# Designing a nanobody against a HigA2-like protein

A single tyrosine supplies the only aromatic ring in this binding site on a HigA2-like helix-turn-helix domain-containing protein. It sits in a loop that leads into a strand, with a helix nearby.

Target sequence: MQNLQLSYPIIVELGDVKDTKLKLIKVIAQLISKKYTTQKKAANALKRDQPKVSQINRSKIEGFSLEYLLNLLIVLGQDINVRIKHNSKPA

Starting nanobody: EVQLVESGGGLVQAGGSLRLFCAASGFTVDLLTTAWLRQAPGKRREWVAYIDTDGRINYADSVRDRFTISRDNAKNTVSLQMNSLKPEDTAIYFCAAAIIVNADDSTNIEDYHHWGQGTQVTVSS

All structures and effects on binding here are a computer model's plausible estimates, and none has been measured. Residues are numbered sequentially along each chain, without an antibody numbering scheme.

At the start, the nanobody's third binding loop, CDR3, pairs its backbone with target strand residues Ile11 and Glu13, while CDR1 lies against the helix around target Gln30. Each candidate alters the parent sequence, meaning the best nanobody so far.

1. What does A103N/H114S do in CDR3? Computed binding stays about level, and the parent sequence stands. Binder Asn103 touches target Glu13 as alanine does and adds a hydrogen bond, with no evident net benefit. Neither histidine nor serine at binder position 114 makes a steady contact.

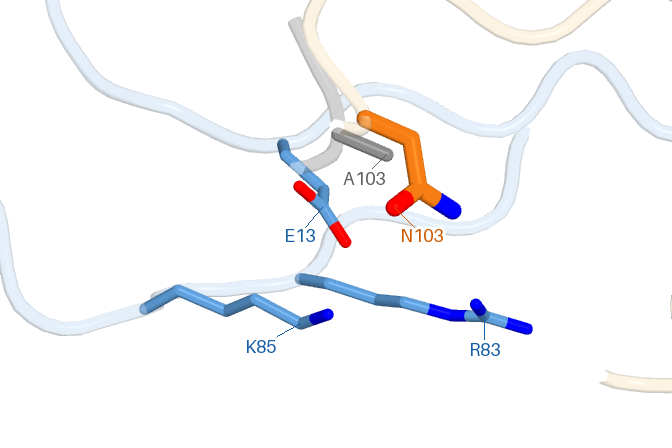
A103N near target Glu13, Arg83 and Lys85, with the old side chain gray, the new one orange and target residues blue. Each close-up shows one of several predicted models, with close polar atoms joined by dashes; the text counts only contacts that most of the models share.

2. How does A103H/E110Y fare in the same loop? It is predicted to destabilize the complex. In the parent sequence, Ala103 rests against target Glu13 and Glu110 has no lasting contact. The candidate cannot be placed reliably, so either ring could be responsible.

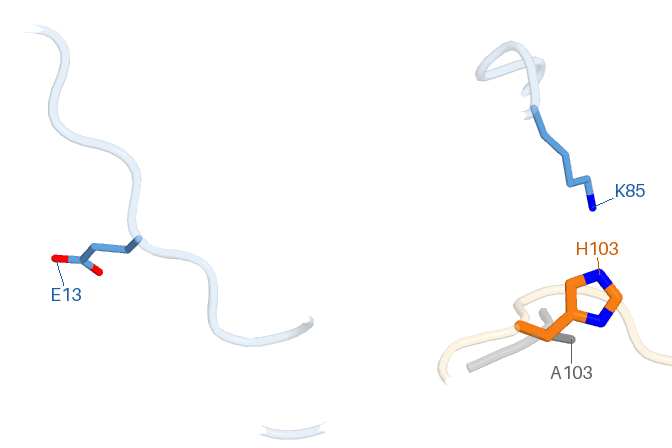
A103H beside target Glu13 and Lys85.

3. What follows from V101N alone, in CDR3? Computed binding goes down. Binder Val101 pairs its backbone with the target strand and sets its side chain against target Val12 and Lys23. No dependable pose emerges with asparagine, whose polar amide probably suits these hydrocarbon surfaces poorly.

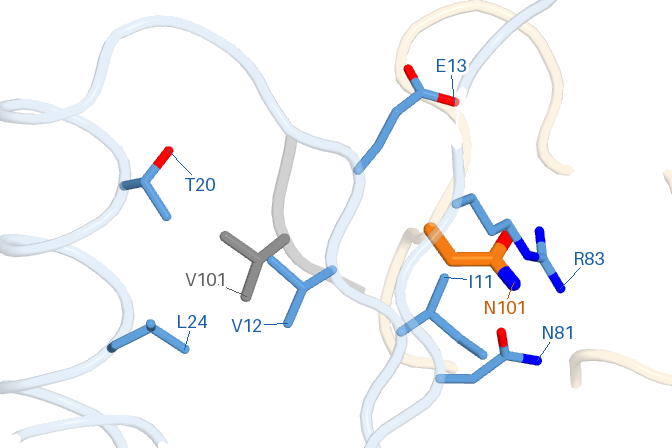
V101N laid onto the parent pose, near target Val12, Thr20 and Leu24.

4. What is the effect of A103R/H113M? The pair is predicted to be damaging. It replaces the small alanine beside target Glu13 and the histidine ring against target Tyr8 with long, flexible chains. The resulting arrangement is uncertain, and the two effects cannot be separated.

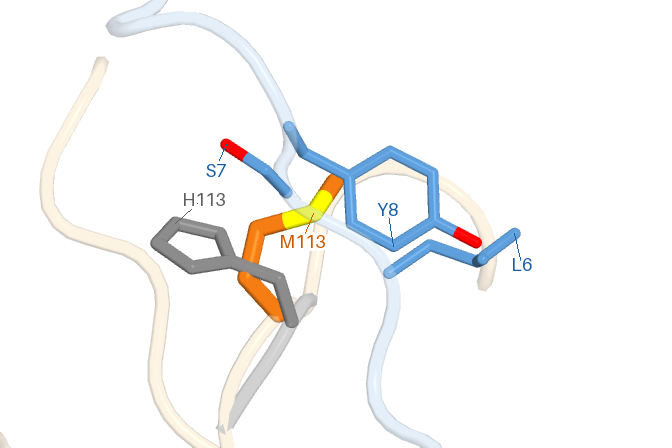
H113M laid onto the parent pose, near target Leu6, Ser7 and Tyr8.

5. How does the complex respond to N102G/H113P? These changes are predicted to be tolerated, but are not carried forward. Binder Gly102 gives up asparagine's hydrogen bonds to target Glu13, Thr20 and Lys23, while Pro113 still meets target Tyr8. New packing of binder Phe27 on target Val27, and binder Val101 on target Thr20, may compensate.

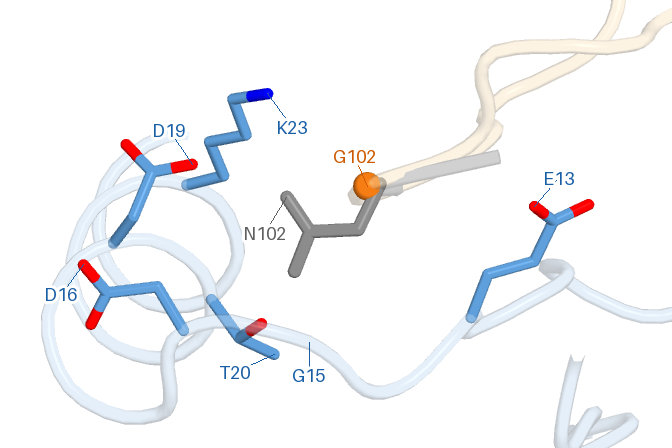
N102G near target Glu13, Thr20 and Lys23.

6. What comes of V101I/S106L, both in CDR3? The modelled interface improves, and this becomes the parent sequence. Binder Ile101 keeps the backbone pairing, and its larger side chain also reaches target Leu24. Binder Phe27 gains contact with target Val27, though binder Asn102 loses its bond to the target backbone. Since binder Leu106 makes no steady contact, fuller hydrophobic packing at 101 is a plausible explanation, but neither change is tested alone.

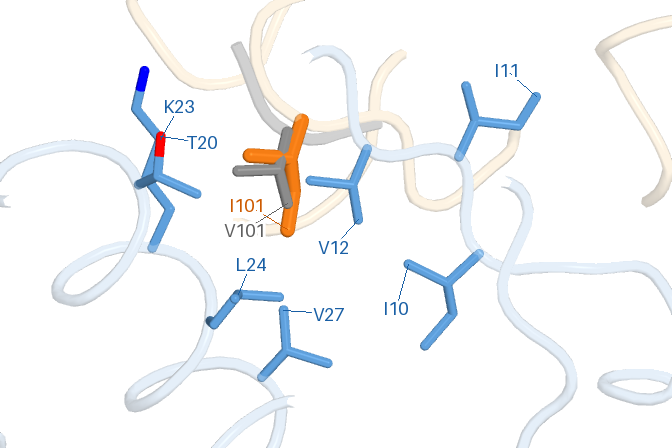
V101I among target Val12, Lys23 and Leu24.

7. What about I99T/H113L, at opposite ends of CDR3? Computed binding drops sharply, with no reliable pose. Binder Ile99 normally nestles against target Ile10 and Val27, a greasy patch that smaller, polar threonine would probably cover less well. Losing the ring beside target Tyr8 may also contribute.

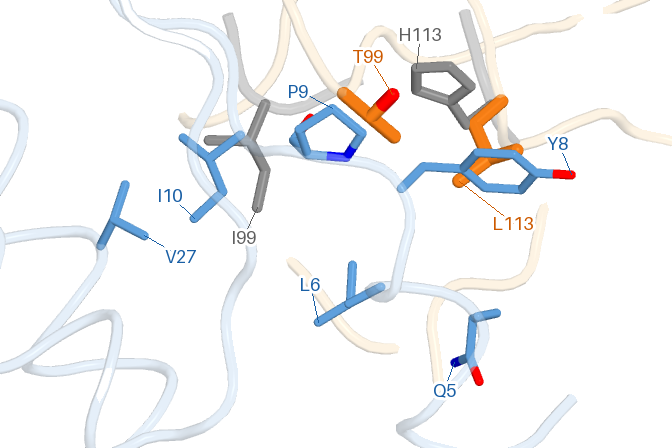
I99T/H113L laid onto the parent pose, near target Tyr8, Ile10 and Val27.

8. Where does T28S/H113F, spanning CDR1 and CDR3, lead? It is predicted to stabilize the complex, and both changes join the parent sequence. Where histidine touches only target Tyr8, the less polar Phe113 also reaches target Pro9 and Ile11. Binder Ser28 keeps threonine's hydrogen bonds to target Gln30 while shedding its packing there. Either change could contribute.

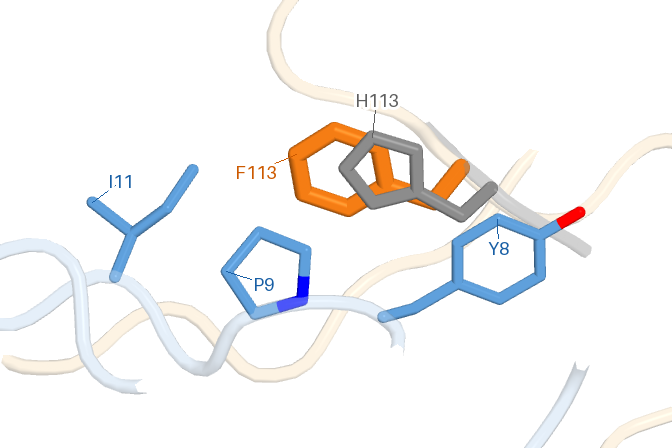
H113F beside target Tyr8, Pro9 and Ile11.

9. What happens with L31G/F113L? The pair is predicted to be severely damaging, and the nanobody has no clear placement. Glycine removes the CDR1 side chain that lies on target Lys26 and Gln30, while leucine replaces the ring beside target Tyr8. Two separate patches may be weakened at once.

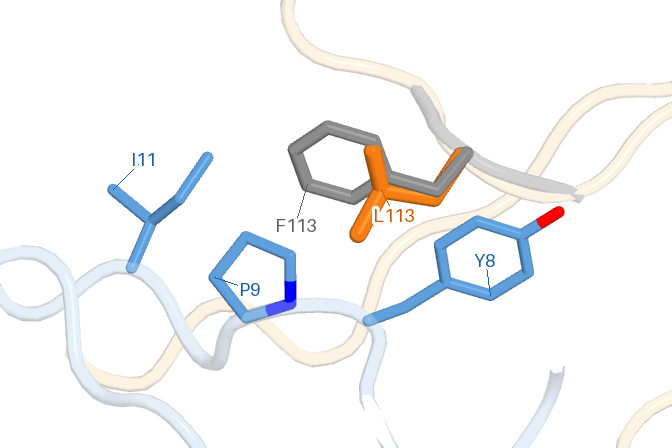
F113L laid onto the parent pose, near target Tyr8, Pro9 and Ile11.

10. Does I100L, an exchange of isomers in CDR3, make a difference? Yes, computed binding falls steeply. Binder Ile100 lies against target Ile11, and leucine yields no trustworthy pose. Isoleucine branches close to the backbone and favors extended strands, so it may help hold this segment in shape for pairing.

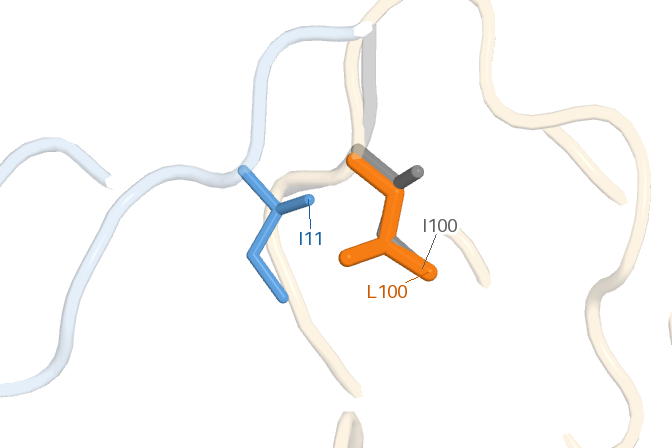
I100L beside target Ile11.

11. How does S28T/H114V compare? The modelled interface deteriorates. Binder Thr28 presses against target Gln30 but loses serine's side-chain hydrogen bond. Binder Val114 touches target Tyr8, as His114 now does in the parent sequence, but neighboring Phe113 slips off target Ile11. Either loss could matter.

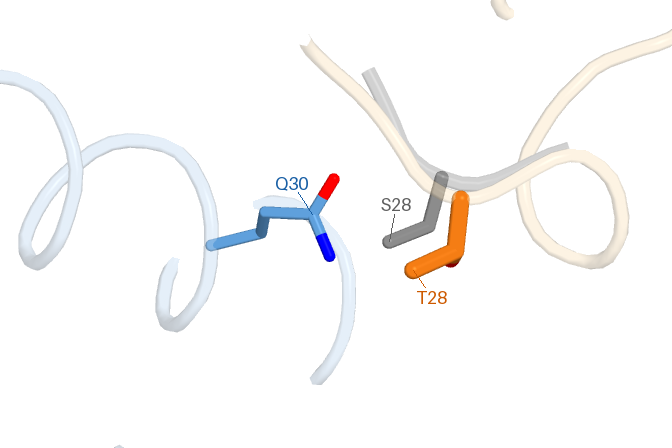
S28T beside target Gln30.

12. What does I99F do on its own? It is predicted to destabilize the complex greatly. Binder Ile99 fits against target Ile10 and Val27 while its backbone bonds to target Ile11. Phenylalanine gives no settled pose, which suggests that this spot needs a particular size and shape as well as hydrophobicity.

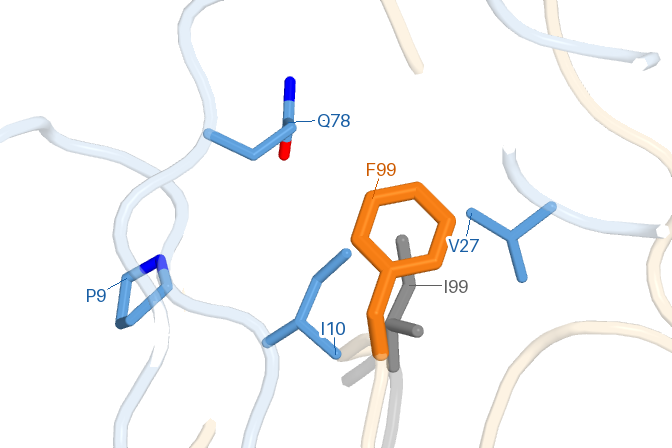
I99F near target Pro9, Ile10 and Val27.

13. How do the adjacent changes F113L/H114I turn out? Computed binding goes far down. Both original rings touch target Tyr8, and branched chains may not reproduce their flat surfaces. The candidate's placement is too uncertain to show new contacts.

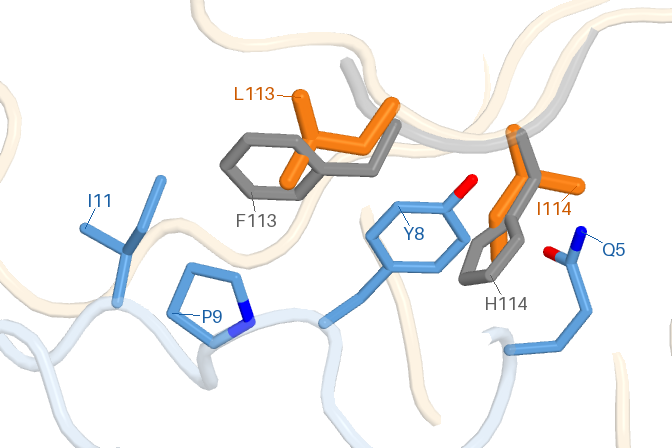
F113L/H114I laid onto the parent pose, near target Tyr8, Pro9 and Ile11.

14. What results from L31H/F113I? A large loss of binding is predicted, with no convincing pose. A more polar ring replaces the leucine on target Lys26 and Gln30, and the phenyl ring beside target Tyr8 disappears. This candidate alone cannot apportion the loss.

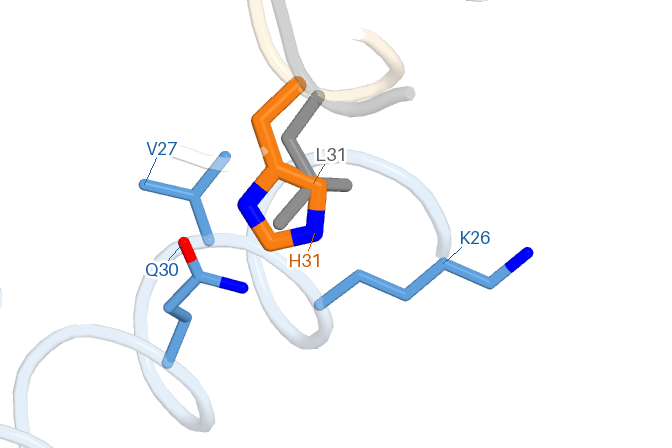
L31H laid onto the parent pose, near target Lys26, Val27 and Gln30.

15. And what of S28L/D104Y, in CDR1 and CDR3? The modelled interface deteriorates. Binder Leu28 touches target Gln30 without serine's hydrogen bonds, and binder Tyr104 trades aspartate's salt bridge with target Lys85 for contact with target Ser88. These polar losses seem to outweigh the gains, which include renewed contacts between binder Asn102 and target Glu13.

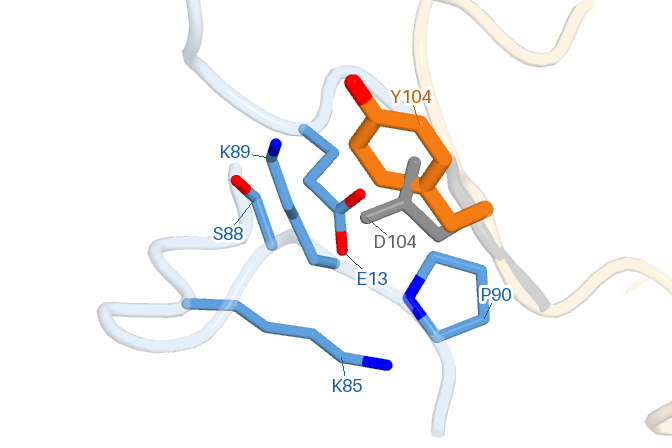
D104Y near target Glu13, Lys85 and Ser88.

16. What does F113I do by itself? It is predicted to be highly damaging, leaving no reliable pose. Isoleucine is also hydrophobic, so phenylalanine's fit against target Tyr8, Pro9 and Ile11 probably depends on shape. Histidine and proline both touch Tyr8 in earlier designs, consistent with a preference for rings.

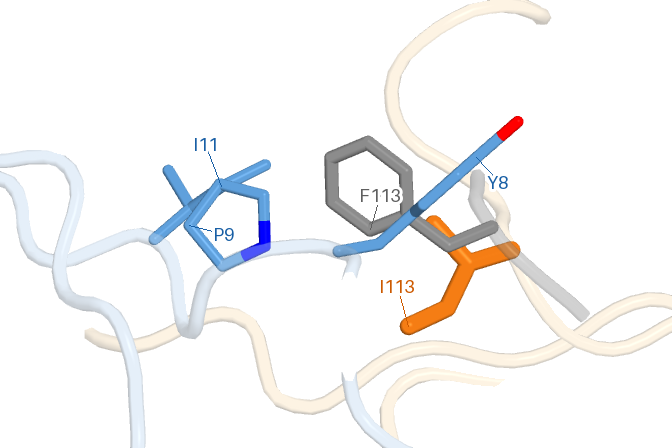
F113I beside target Tyr8, Pro9 and Ile11.

17. How does L31Y play out in CDR1? Computed binding goes down. Binder Tyr31 still contacts target Lys26 and Gln30, but hydrogen bonds vanish between binder Gly26 and target Lys34, and between binder Ser28 and target Gln30. The bulkier ring may nudge the loop out of position, a cost that binder Asn102's regained contacts with target Glu13 apparently do not cover.

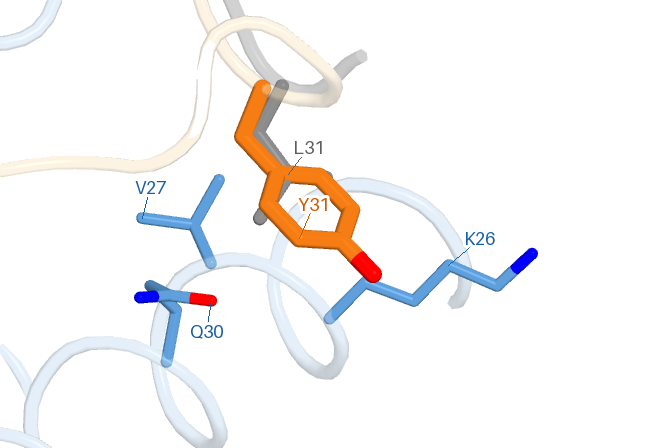
L31Y beside target Lys26, Val27 and Gln30.

18. What does N102G bring as a single change? It is predicted to be advantageous and enters the parent sequence. Asparagine's hydrogen bonds to target Thr20 and Lys23 give way to a bond from the glycine backbone to target Lys85. Binder Ile101 gains target Thr20 and loses target Val12, so glycine may let the loop settle differently. Its neutral showing in candidate 5 comes with H113P and a different parent sequence.

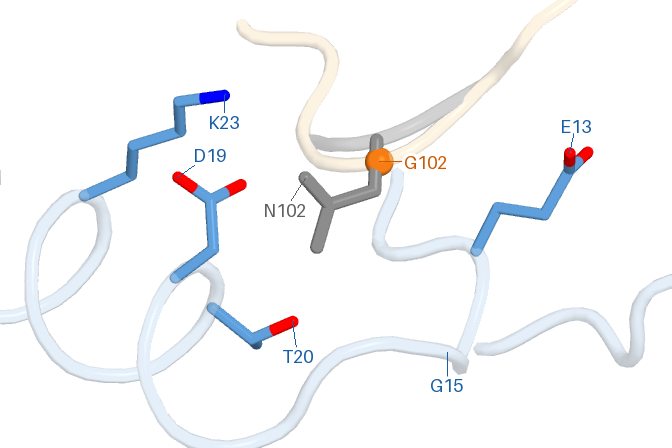
N102G near target Glu13, Thr20 and Lys23.

19. What is the outcome of L31H alone? The modelled interface deteriorates severely. Binder His31 keeps leucine's contact with target Lys26 but not with target Gln30, which also loses a hydrogen bond to binder Ser28. As with tyrosine, a rigid ring seems to fit this helix less well than leucine.

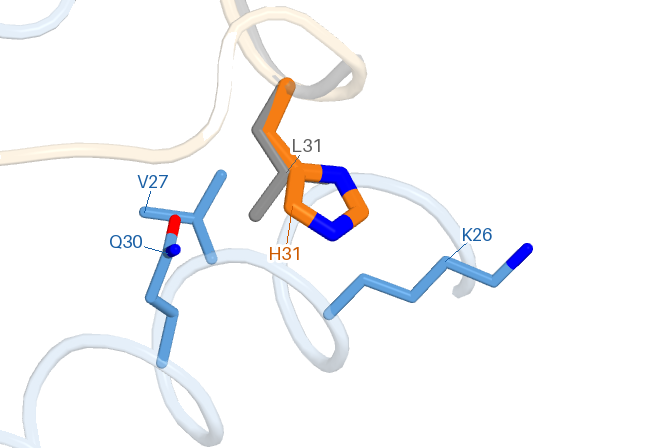
L31H beside target Lys26, Val27 and Gln30.

The best design overall is candidate 18, carrying T28S/V101I/N102G/S106L/H113F. Its computed binding is far better than the starting nanobody's, although the interface is predicted with only moderate confidence.

Final sequence: EVQLVESGGGLVQAGGSLRLFCAASGFSVDLLTTAWLRQAPGKRREWVAYIDTDGRINYADSVRDRFTISRDNAKNTVSLQMNSLKPEDTAIYFCAAAIIIGADDLTNIEDYFHWGQGTQVTVSS

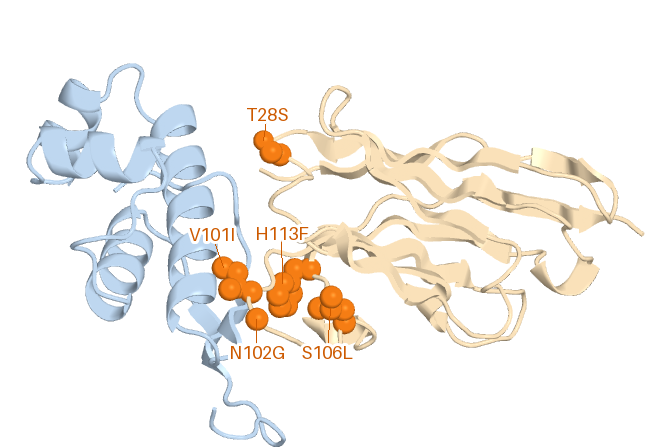
The whole final complex, with the target pale blue, the binder pale orange and side chains that differ from the start as orange spheres.

Against this target, the predictions favor a CDR3 that pairs its backbone with target Ile11 and Glu13 and carries isoleucines at binder positions 99, 100 and 101. Glycine suits position 102 in this setting, and phenylalanine at 113 covers target Tyr8, Pro9 and Ile11. Along the helix, they favor binder Leu31 for packing and Ser28 for hydrogen bonding to target Gln30. Binder Asp54, Asp104 and Asp111 form modelled salt bridges with target Lys23, Lys85 and Arg83, respectively, though none is tested alone.

The predictions argue against a polar amide at binder position 101, a bulky ring at 99 or 31, and an open aliphatic chain at 113. Even leucine for isoleucine at 100 is strongly disfavored, so matching the shape of each hydrophobic patch appears to matter as much as matching its chemistry.